# Side-chain choices in a minibinder against a putative pterin-4-alpha-carbinolamine dehydratase

Target sequence: MKLSEENCRPIEKGERPLSGSEVQELSREVPGWAQRNAAIEREFSFKDFSEAMEFVNTVAGLAASEDHHPDISIMYNKVGLRLETHKIGGLSRNDFILAAKIDEMKAH

Starting binder, 85 residues: SKMINIKLGVNDDGTPKVDLDMISPAGNRVIVHAKVIRYPSGAEKIEYTVDVEPNGAATPEEDRDAVRLAKKIALNLLTTWMLNQ

The two are predicted to dock like this:
């Protein structure tokens, strides 16, 4: 099953972050996302601010439906997304599921 | 130049909230906190605050434009979130 076809699940108390090898394997499913400390990040570029905001609104809707939320940063026509699982102090499969879904939403 | 940082989150009762921090082209910082209030009746209301930190020679019109934009973004995101739960 593709990551983008999975759904985020609630994170249990005491659950451990993904290991480095698990992160490496899952990162191959989302090659545009770069690891930065305990998070993955990606920047998306758009024609203008209006198109950037349309994307941000769609991402917010997706995040609400999955109950898993990126940090969003907008600079002119660029949108930066940062995903991490604060509850466990690191990355979870949810971060990669949402990243995969977001990748399928981008222009085209 | 325009820079906007957005944090999407939930209140303790699971209702959505949006925190927005924007630097306007005139250099002022605009901060919006928007959240859903759920009453025992089942009614829901959006509450928000807007704070402006002057950081330059922005005109009153530029301040109002920055506030209008920041508020629109935050409330649209909160509304989108509510509709997708």
């Amino acid at each position: 099953m593709k990551l983008s076809e999975e759904n985020c699940r609630p994170i249990e108390k005491g659950e451990r972050p993904l290991s480095g090898s698990e992160v490496q394997e899952l990162s191959r499913e989302v090659p545009g996302w770069a690891q930065r400390n305990a998070a993955i990040e990606r920047e998306f570029s758009f024609k203008d601010f209006s198109e950037a905001m349309e994307f941000v609104n769609t991402v917010a809707g997706l995040a609400a439906s999955e109950d898993h939320h990126p940090d969003i940063s907008i600079m002119y026509n660029k949108v930066g997304l940062r995903l991490e699982t604060h509850k466990i102090g690191g990355l979870s499969r949810n971060d990669f599921i949402l990243a995969a879904k977001i990748d399928e939403m981008k222009a085209h | 130049s325009k820079m906007i940082n957005i944090k999407l989150g939930v209140n303790d009762d699971g209702t959505p909230k949006v925190d927005l921090d924007m630097i306007s082209p005139a250099g002022n910082r605009v901060i919006v906190h928007a959240k859903v209030i759920r009453y025992p009746s089942g009614a829901e209301k959006i509450e928000y605050t807007v704070d402006v930190e002057p950081n330059g020679a922005a005109t009153p019109e530029e301040d109002r434009d920055a506030v209008r934009l920041a508020k629109k973004i935050a409330l649209n995101l909160l509304t989108t979130w509510m509709l997708n739960q």

The site on the target, a putative pterin-4-alpha-carbinolamine dehydratase, consists of a strand and a neighbouring helix. The binder's first strand pairs with the target strand through backbone hydrogen bonds to Ile72 and Ile74, and binder Lys7 forms a salt bridge with target Asp71. The binder's first helix lies along the target helix from Met53 to Ala64. Target Phe49 and Tyr76 mark one end of the site, and His69 lies toward the other.

All structures and outcomes here are computed rather than measured, with each change in binding reflecting how a structure prediction model rates the variant's interface. Each variant is made from the running best, initially the starting design, and compared with it.

## 1. Ile6Tyr

Ile6Tyr lowers predicted affinity. In the binder's first strand, Ile6 makes a backbone hydrogen bond with target Ile72 and packs against the same residue. With tyrosine, the binder has no reliable placement, so new contacts cannot be read. The large ring may not fit between the paired strand and the target helix.

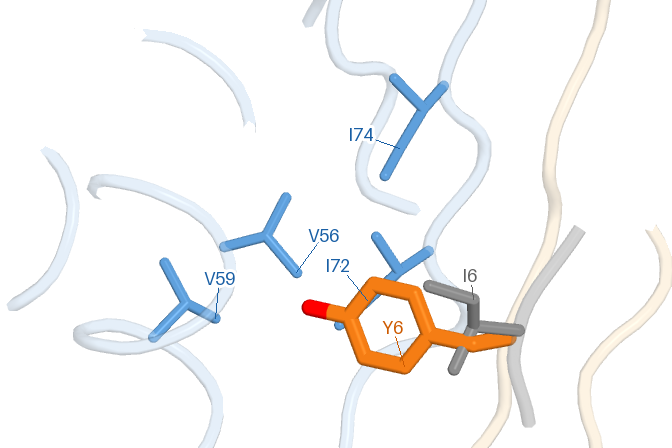
Ile6Tyr laid onto the earlier pose, with the old side chain gray, the new one orange, and target Val56, Val59, Ile72 and Ile74 blue. These views use one predicted model apiece and draw its polar contacts as dashes; the text counts only contacts that most of the models share.

## 2. Leu8His

The modelled interface deteriorates with Leu8His. Leu8, further along the same binder strand, rests against target Ala60 and His69, whereas the histidine variant cannot be positioned with confidence. A polar, rigid ring is probably a poor substitute for leucine against the methyl group of an alanine.

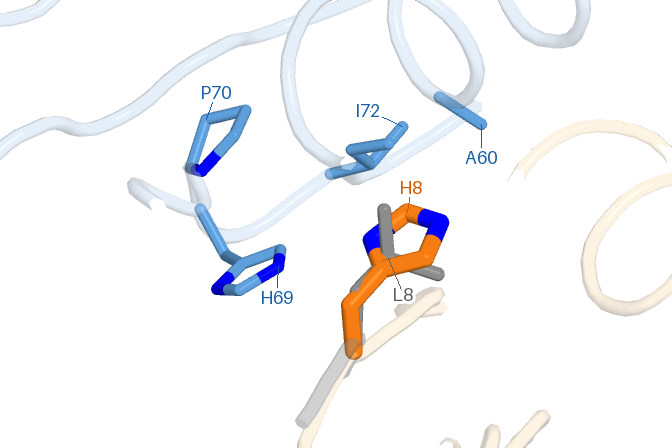
Leu8His overlaid on the earlier pose, with target Ala60, His69, Pro70 and Ile72.

## 3. Leu8Ile

With Leu8Ile, predicted affinity decreases. The binding geometry becomes uncertain, so it is unclear whether the contacts with target Ala60 and His69 survive. Isoleucine matches leucine in size and is also nonpolar, but it branches closer to the backbone, which suggests that shape matters here.

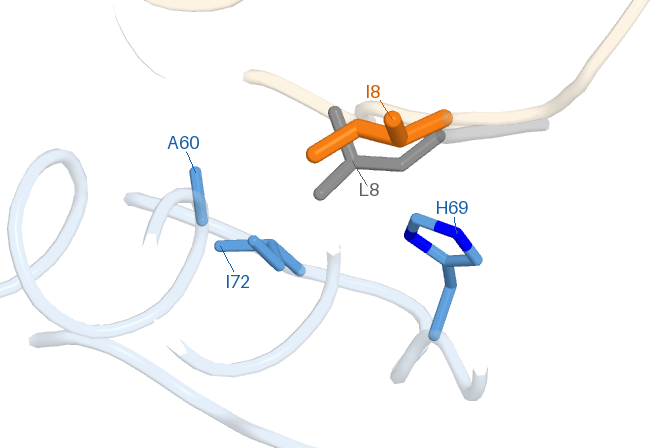
Leu8Ile beside target Ala60, His69 and Ile72.

## 4. Ile4Val

Ile4Val makes the modelled interface worse. Binder Ile4 pairs its backbone with target Ile74 and lays its side chain against Phe49 and Ile74. Valine is one carbon smaller, and the variant yields no dependable pose. Touching both target residues may require the extra reach.

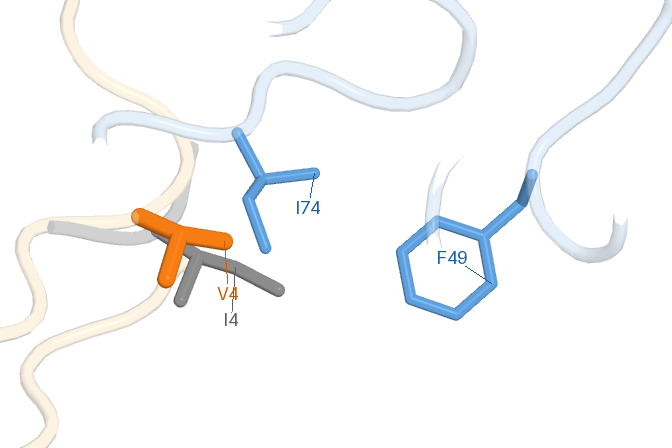
Ile4Val with target Phe49 and Ile74.

## 5. Lys2Leu

Lys2Leu increases predicted affinity greatly, and this variant becomes the running best. In the binder's opening loop, Lys2 lies against target Phe49 and makes a backbone hydrogen bond with Tyr76. Leucine keeps only the Phe49 contact. A fully nonpolar side chain probably suits the aromatic ring well enough to outweigh the lost bond.

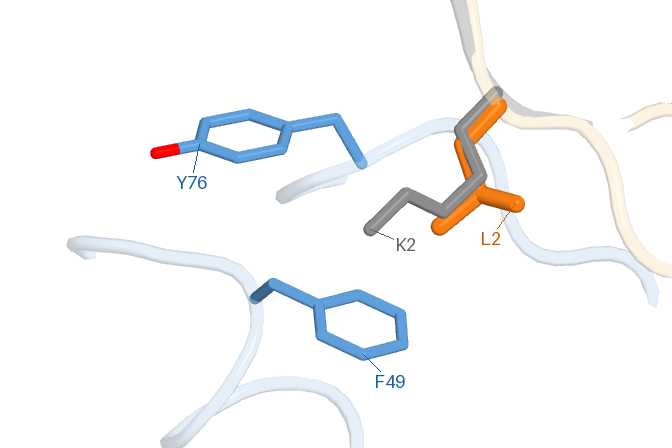
Lys2Leu near target Phe49 and Tyr76.

## 6. Ile4Ala

Predicted affinity falls with Ile4Ala. Alanine preserves the backbone hydrogen bond and the packing with target Ile74, but it loses isoleucine's contact with Phe49. As with valine, the likely problem is a side chain too short for this hydrophobic patch.

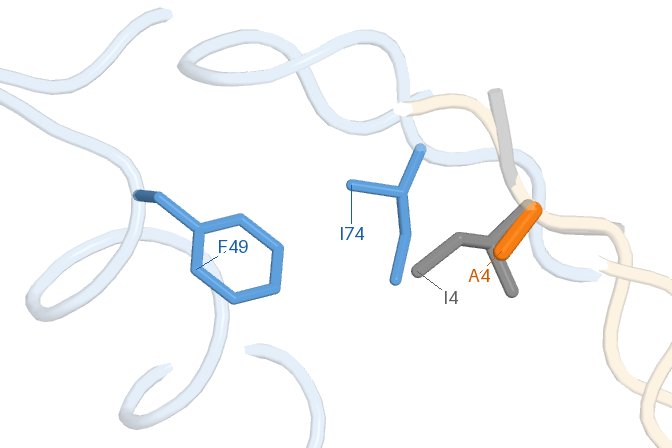
Ile4Ala with target Phe49 and Ile74.

## 7. Leu78Val

Leu78Val leaves the modelled interface about the same and is not kept. Neither residue at this position in the binder's first helix touches the target consistently, which may explain the tolerance. Elsewhere, binder Ser1 gains a contact with target Tyr76, without evident benefit.

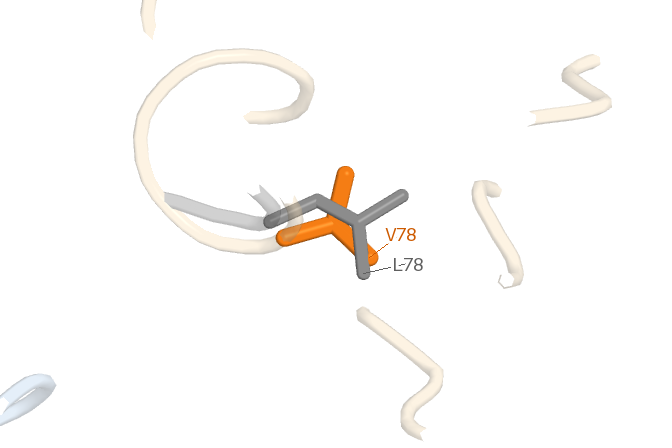
Leu78Val, with no target residue close enough to draw.

## 8. Ile4Met

Predicted affinity holds steady with Ile4Met, so Ile4 stays. Like isoleucine, methionine touches target Phe49 and Ile74 and maintains the backbone hydrogen bond. Set beside valine and alanine, this suggests that position 4 needs enough nonpolar reach but can do without branching.

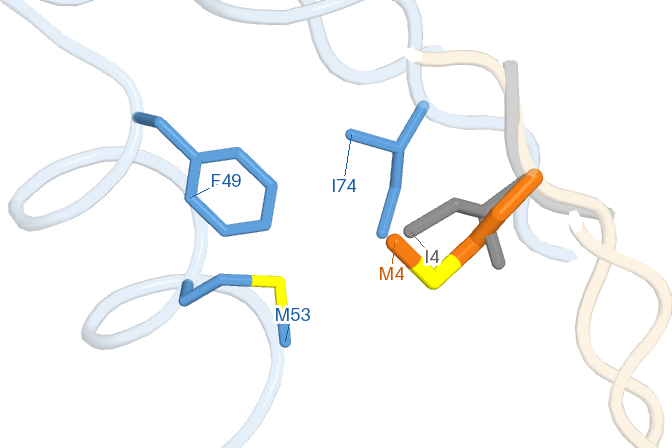
Ile4Met among target Phe49, Met53 and Ile74.

## 9. Val10Lys

The modelled interface improves with Val10Lys, which joins Lys2Leu in the running best. Val10, in the binder's first strand, has no lasting contact with the target. Lysine forms a salt bridge with Asp67 in a target loop. Its length and positive charge plausibly account for the gain by engaging an acidic group that valine leaves unused.

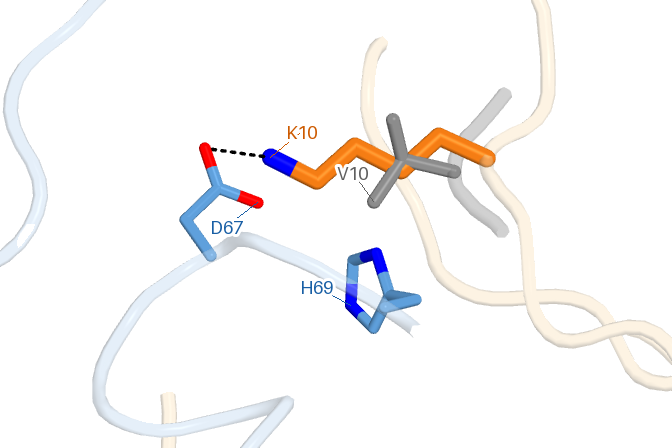
Val10Lys near target Asp67 and His69.

## 10. Asn84Tyr

Asn84Tyr has little effect on predicted affinity and is not carried forward. Near the binder's C terminus, Asn84 touches target Gly61, and tyrosine extends this to Ala64 and Ser65. Binder Leu69 also meets target Phe49. Additional contacts do not necessarily make a better modelled interface.

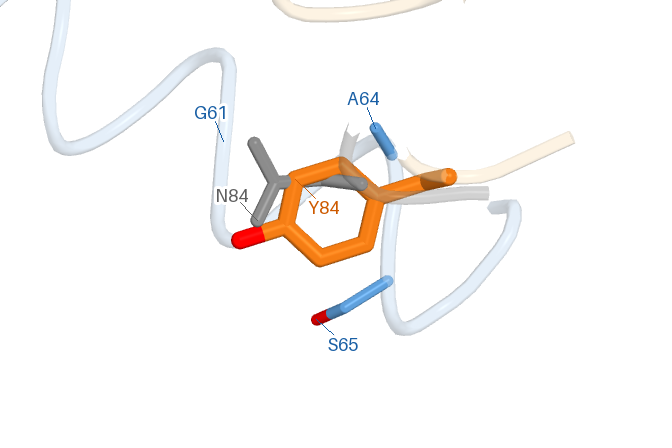
Asn84Tyr alongside target Gly61, Ala64 and Ser65.

## 11. Ile6Met

Ile6Met decreases predicted affinity. Methionine retains the backbone hydrogen bond and packing with target Ile72 and even adds Ile74, so the contacts do not explain the loss. One possibility is that compact, beta-branched isoleucine supports the binder strand better than either methionine or tyrosine.

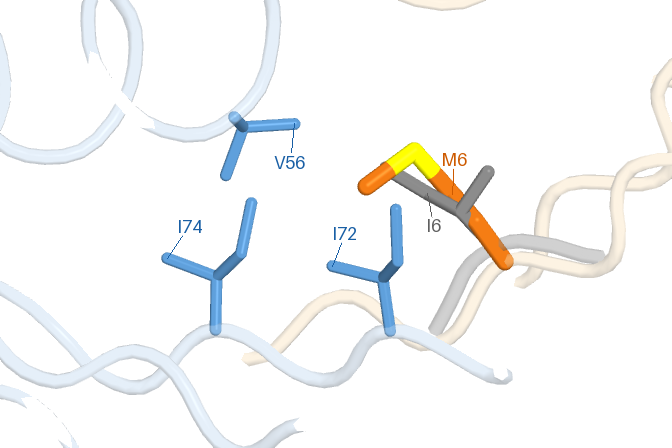
Ile6Met with target Val56, Ile72 and Ile74.

## 12. Asn5Ser

The modelled interface is about as good with Asn5Ser as without it, and Asn5 remains. In the running best, this binder strand residue makes a hydrogen bond to target Ser73. The shorter serine loses that bond and only grazes target Ile72, so the bond appears to contribute little.

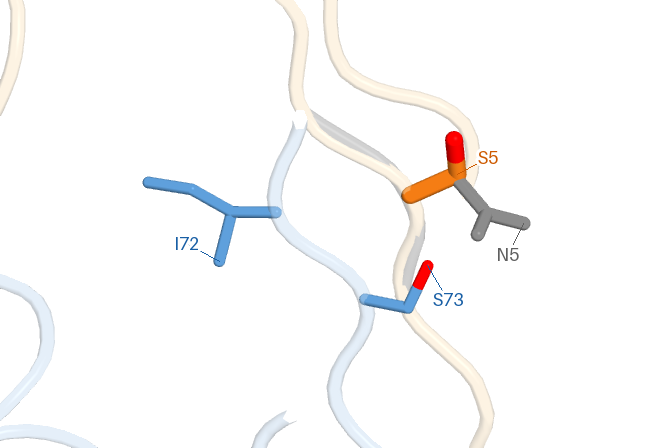
Asn5Ser beside target Ile72 and Ser73.

## 13. Trp81Met

Trp81Met brings a large improvement in the modelled interface and enters the running best. On the binder helix, Trp81 contacts target Ala64 and His69, while methionine sits against Ala60 and Ala64. Binder Thr80 also gains packing and a hydrogen bond with target Asn57, and binder Lys10 now packs against target Asp67.

A slim, flexible side chain may fit over the two alanines better than a bulky indole does, letting neighbouring residues settle onto the target.

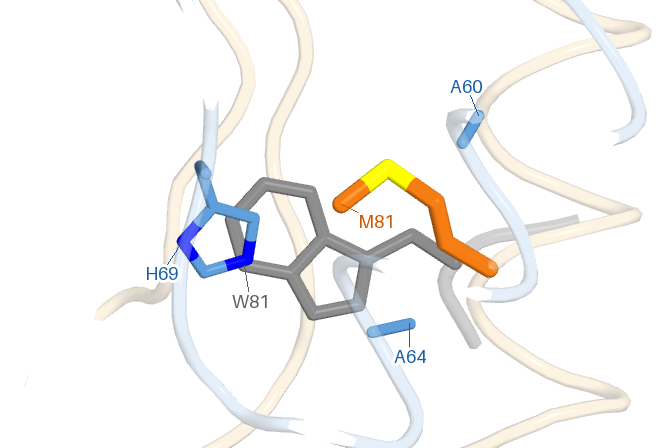
Trp81Met with target Ala60, Ala64 and His69.

## 14. Asn5Ile

Asn5Ile leaves predicted affinity essentially unchanged and is not adopted. Isoleucine exchanges the hydrogen bond to target Ser73 for packing against that residue. Since serine is tolerated too, binder position 5 seems to have no strong preference between polar and nonpolar side chains.

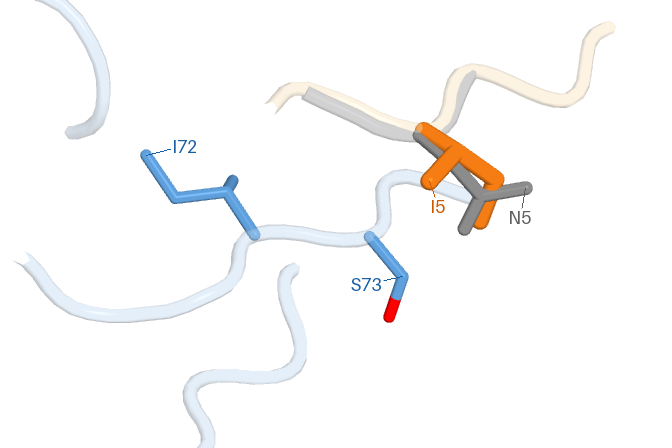
Asn5Ile beside target Ile72 and Ser73.

## 15. Gly9Ala

With Gly9Ala, the modelled interface neither improves nor deteriorates appreciably, so glycine stays. Both residues at this binder strand position only brush target His69. The added methyl group apparently finds nothing useful to cover.

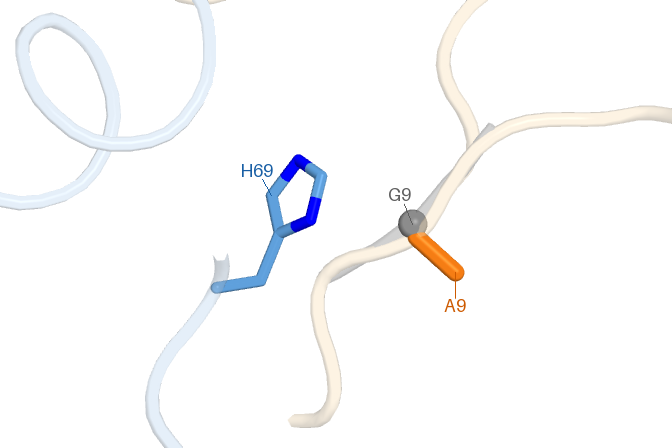
Gly9Ala near target His69.

## 16. Ile73Ala

Predicted affinity is about level after Ile73Ala, and the running best keeps Ile73. This binder helix residue packs against target Met53, which alanine scarcely reaches. Binder Thr80 also loses its packing with target Asn57, while binder Leu69 gains contact with target Phe49. These shifts may offset one another, or the Met53 contact may matter little.

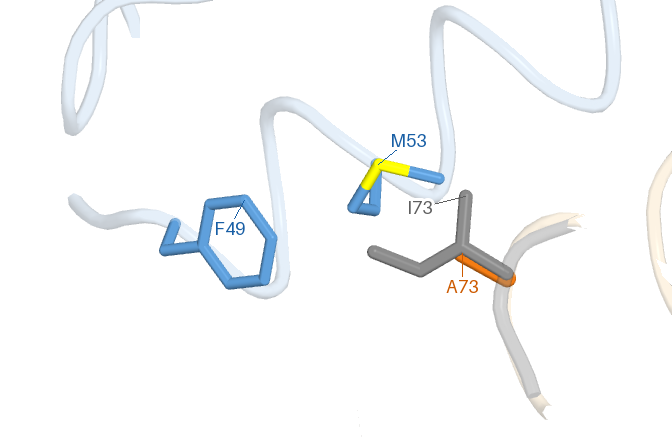
Ile73Ala with target Phe49 and Met53.

## 17. Leu77Phe

The modelled interface deteriorates sharply with Leu77Phe. Binder Leu77 sits against Val56 and Asn57 of the target helix. Phenylalanine touches these as well as Met53 and Ala60, but binder Met81 loses target Ala60 and binder Lys10 loses its packing against Asp67. The ring probably acts as a wedge between the helices, undoing some of the fit gained with Trp81Met.

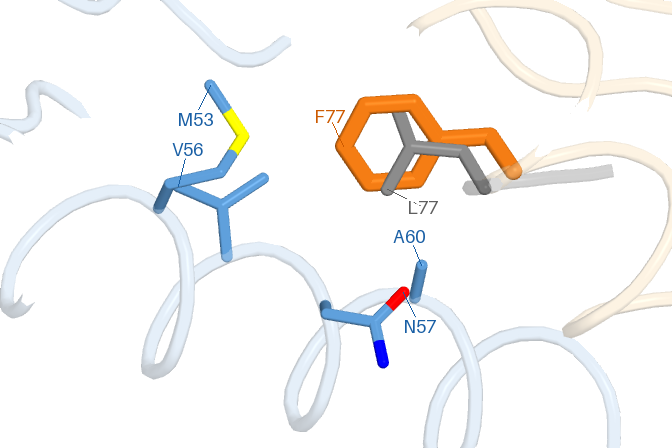
Leu77Phe among target Met53, Val56, Asn57 and Ala60.

## 18. Leu2Met

Leu2Met makes no clear difference to predicted affinity, so Leu2 is retained. Both side chains reach from the binder loop to target Phe49. This fits the idea that the ring favors a nonpolar partner without demanding one exact shape.

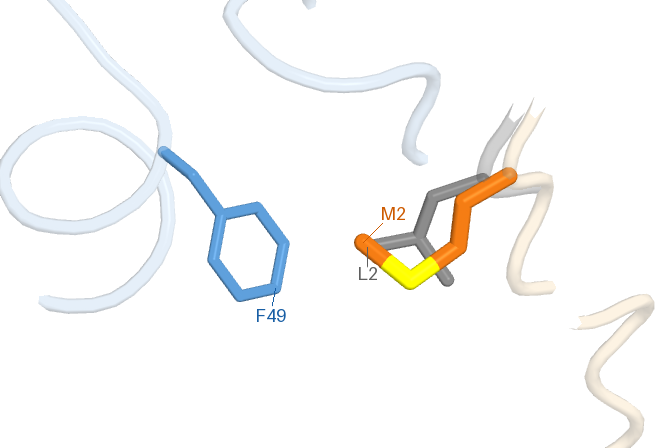
Leu2Met next to target Phe49.

## 19. Ile6Glu

Predicted affinity drops steeply with Ile6Glu. Where isoleucine pairs with and packs against target Ile72, glutamate leaves the binder without a trustworthy pose. Burying a negative charge among nonpolar side chains is costly, which probably explains the size of the loss.

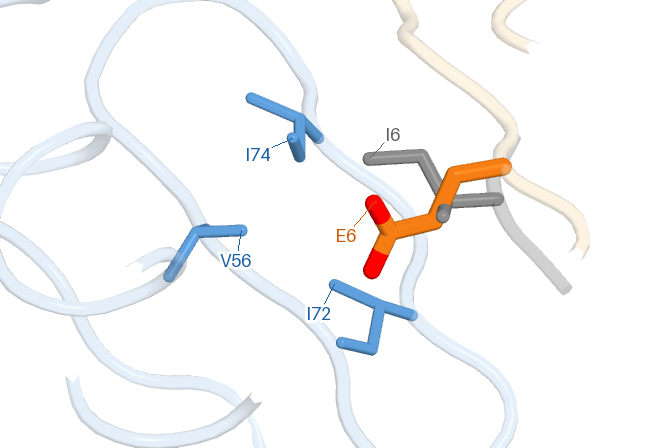
Ile6Glu with target Val56, Ile72 and Ile74.

## What this target wants from a binder

The best design overall is variant 13, which carries Lys2Leu/Val10Lys/Trp81Met. Its interface is confidently modelled, and its predicted affinity is far higher than that of the starting design.

Final sequence: SLMINIKLGKNDDGTPKVDLDMISPAGNRVIVHAKVIRYPSGAEKIEYTVDVEPNGAATPEEDRDAVRLAKKIALNLLTTMMLNQ

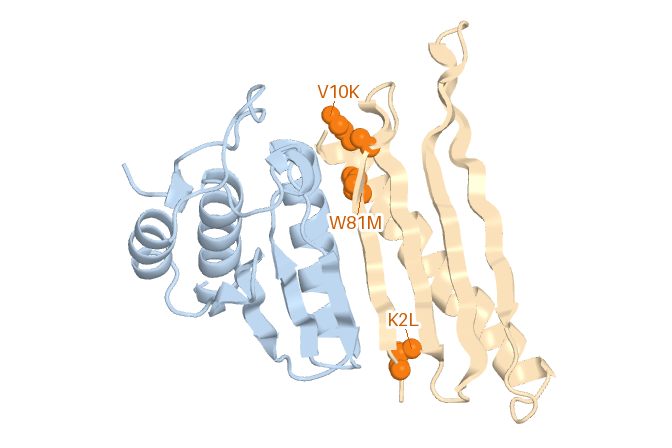
The whole final complex, with the target pale blue, the binder pale orange and the side chains that differ from the start as orange spheres.

The predictions favor a binder strand paired with target Ile72 and Ile74 and lined with well-fitted nonpolar side chains. Binder position 4 needs the reach of isoleucine or methionine. Among the residues tried, position 6 does best with isoleucine and position 8 with leucine. At one end, leucine or methionine at position 2 suits target Phe49. At the other, Lys10 pairs with target Asp67, adding to the salt bridge from binder Lys7 to Asp71, whose importance is untested.

On the binder helix, the predictions favor medium-sized nonpolar residues: Leu77 against target Val56 and Asn57, and Met81 over Ala60 and Ala64. Binder positions 5, 9, 73, 78 and 84 tolerate the mutations tried. The choices to avoid, by these predictions, are aromatic rings at positions 6, 8, 77 and 81, charged residues such as lysine at 2 or glutamate at 6, and short side chains at 4.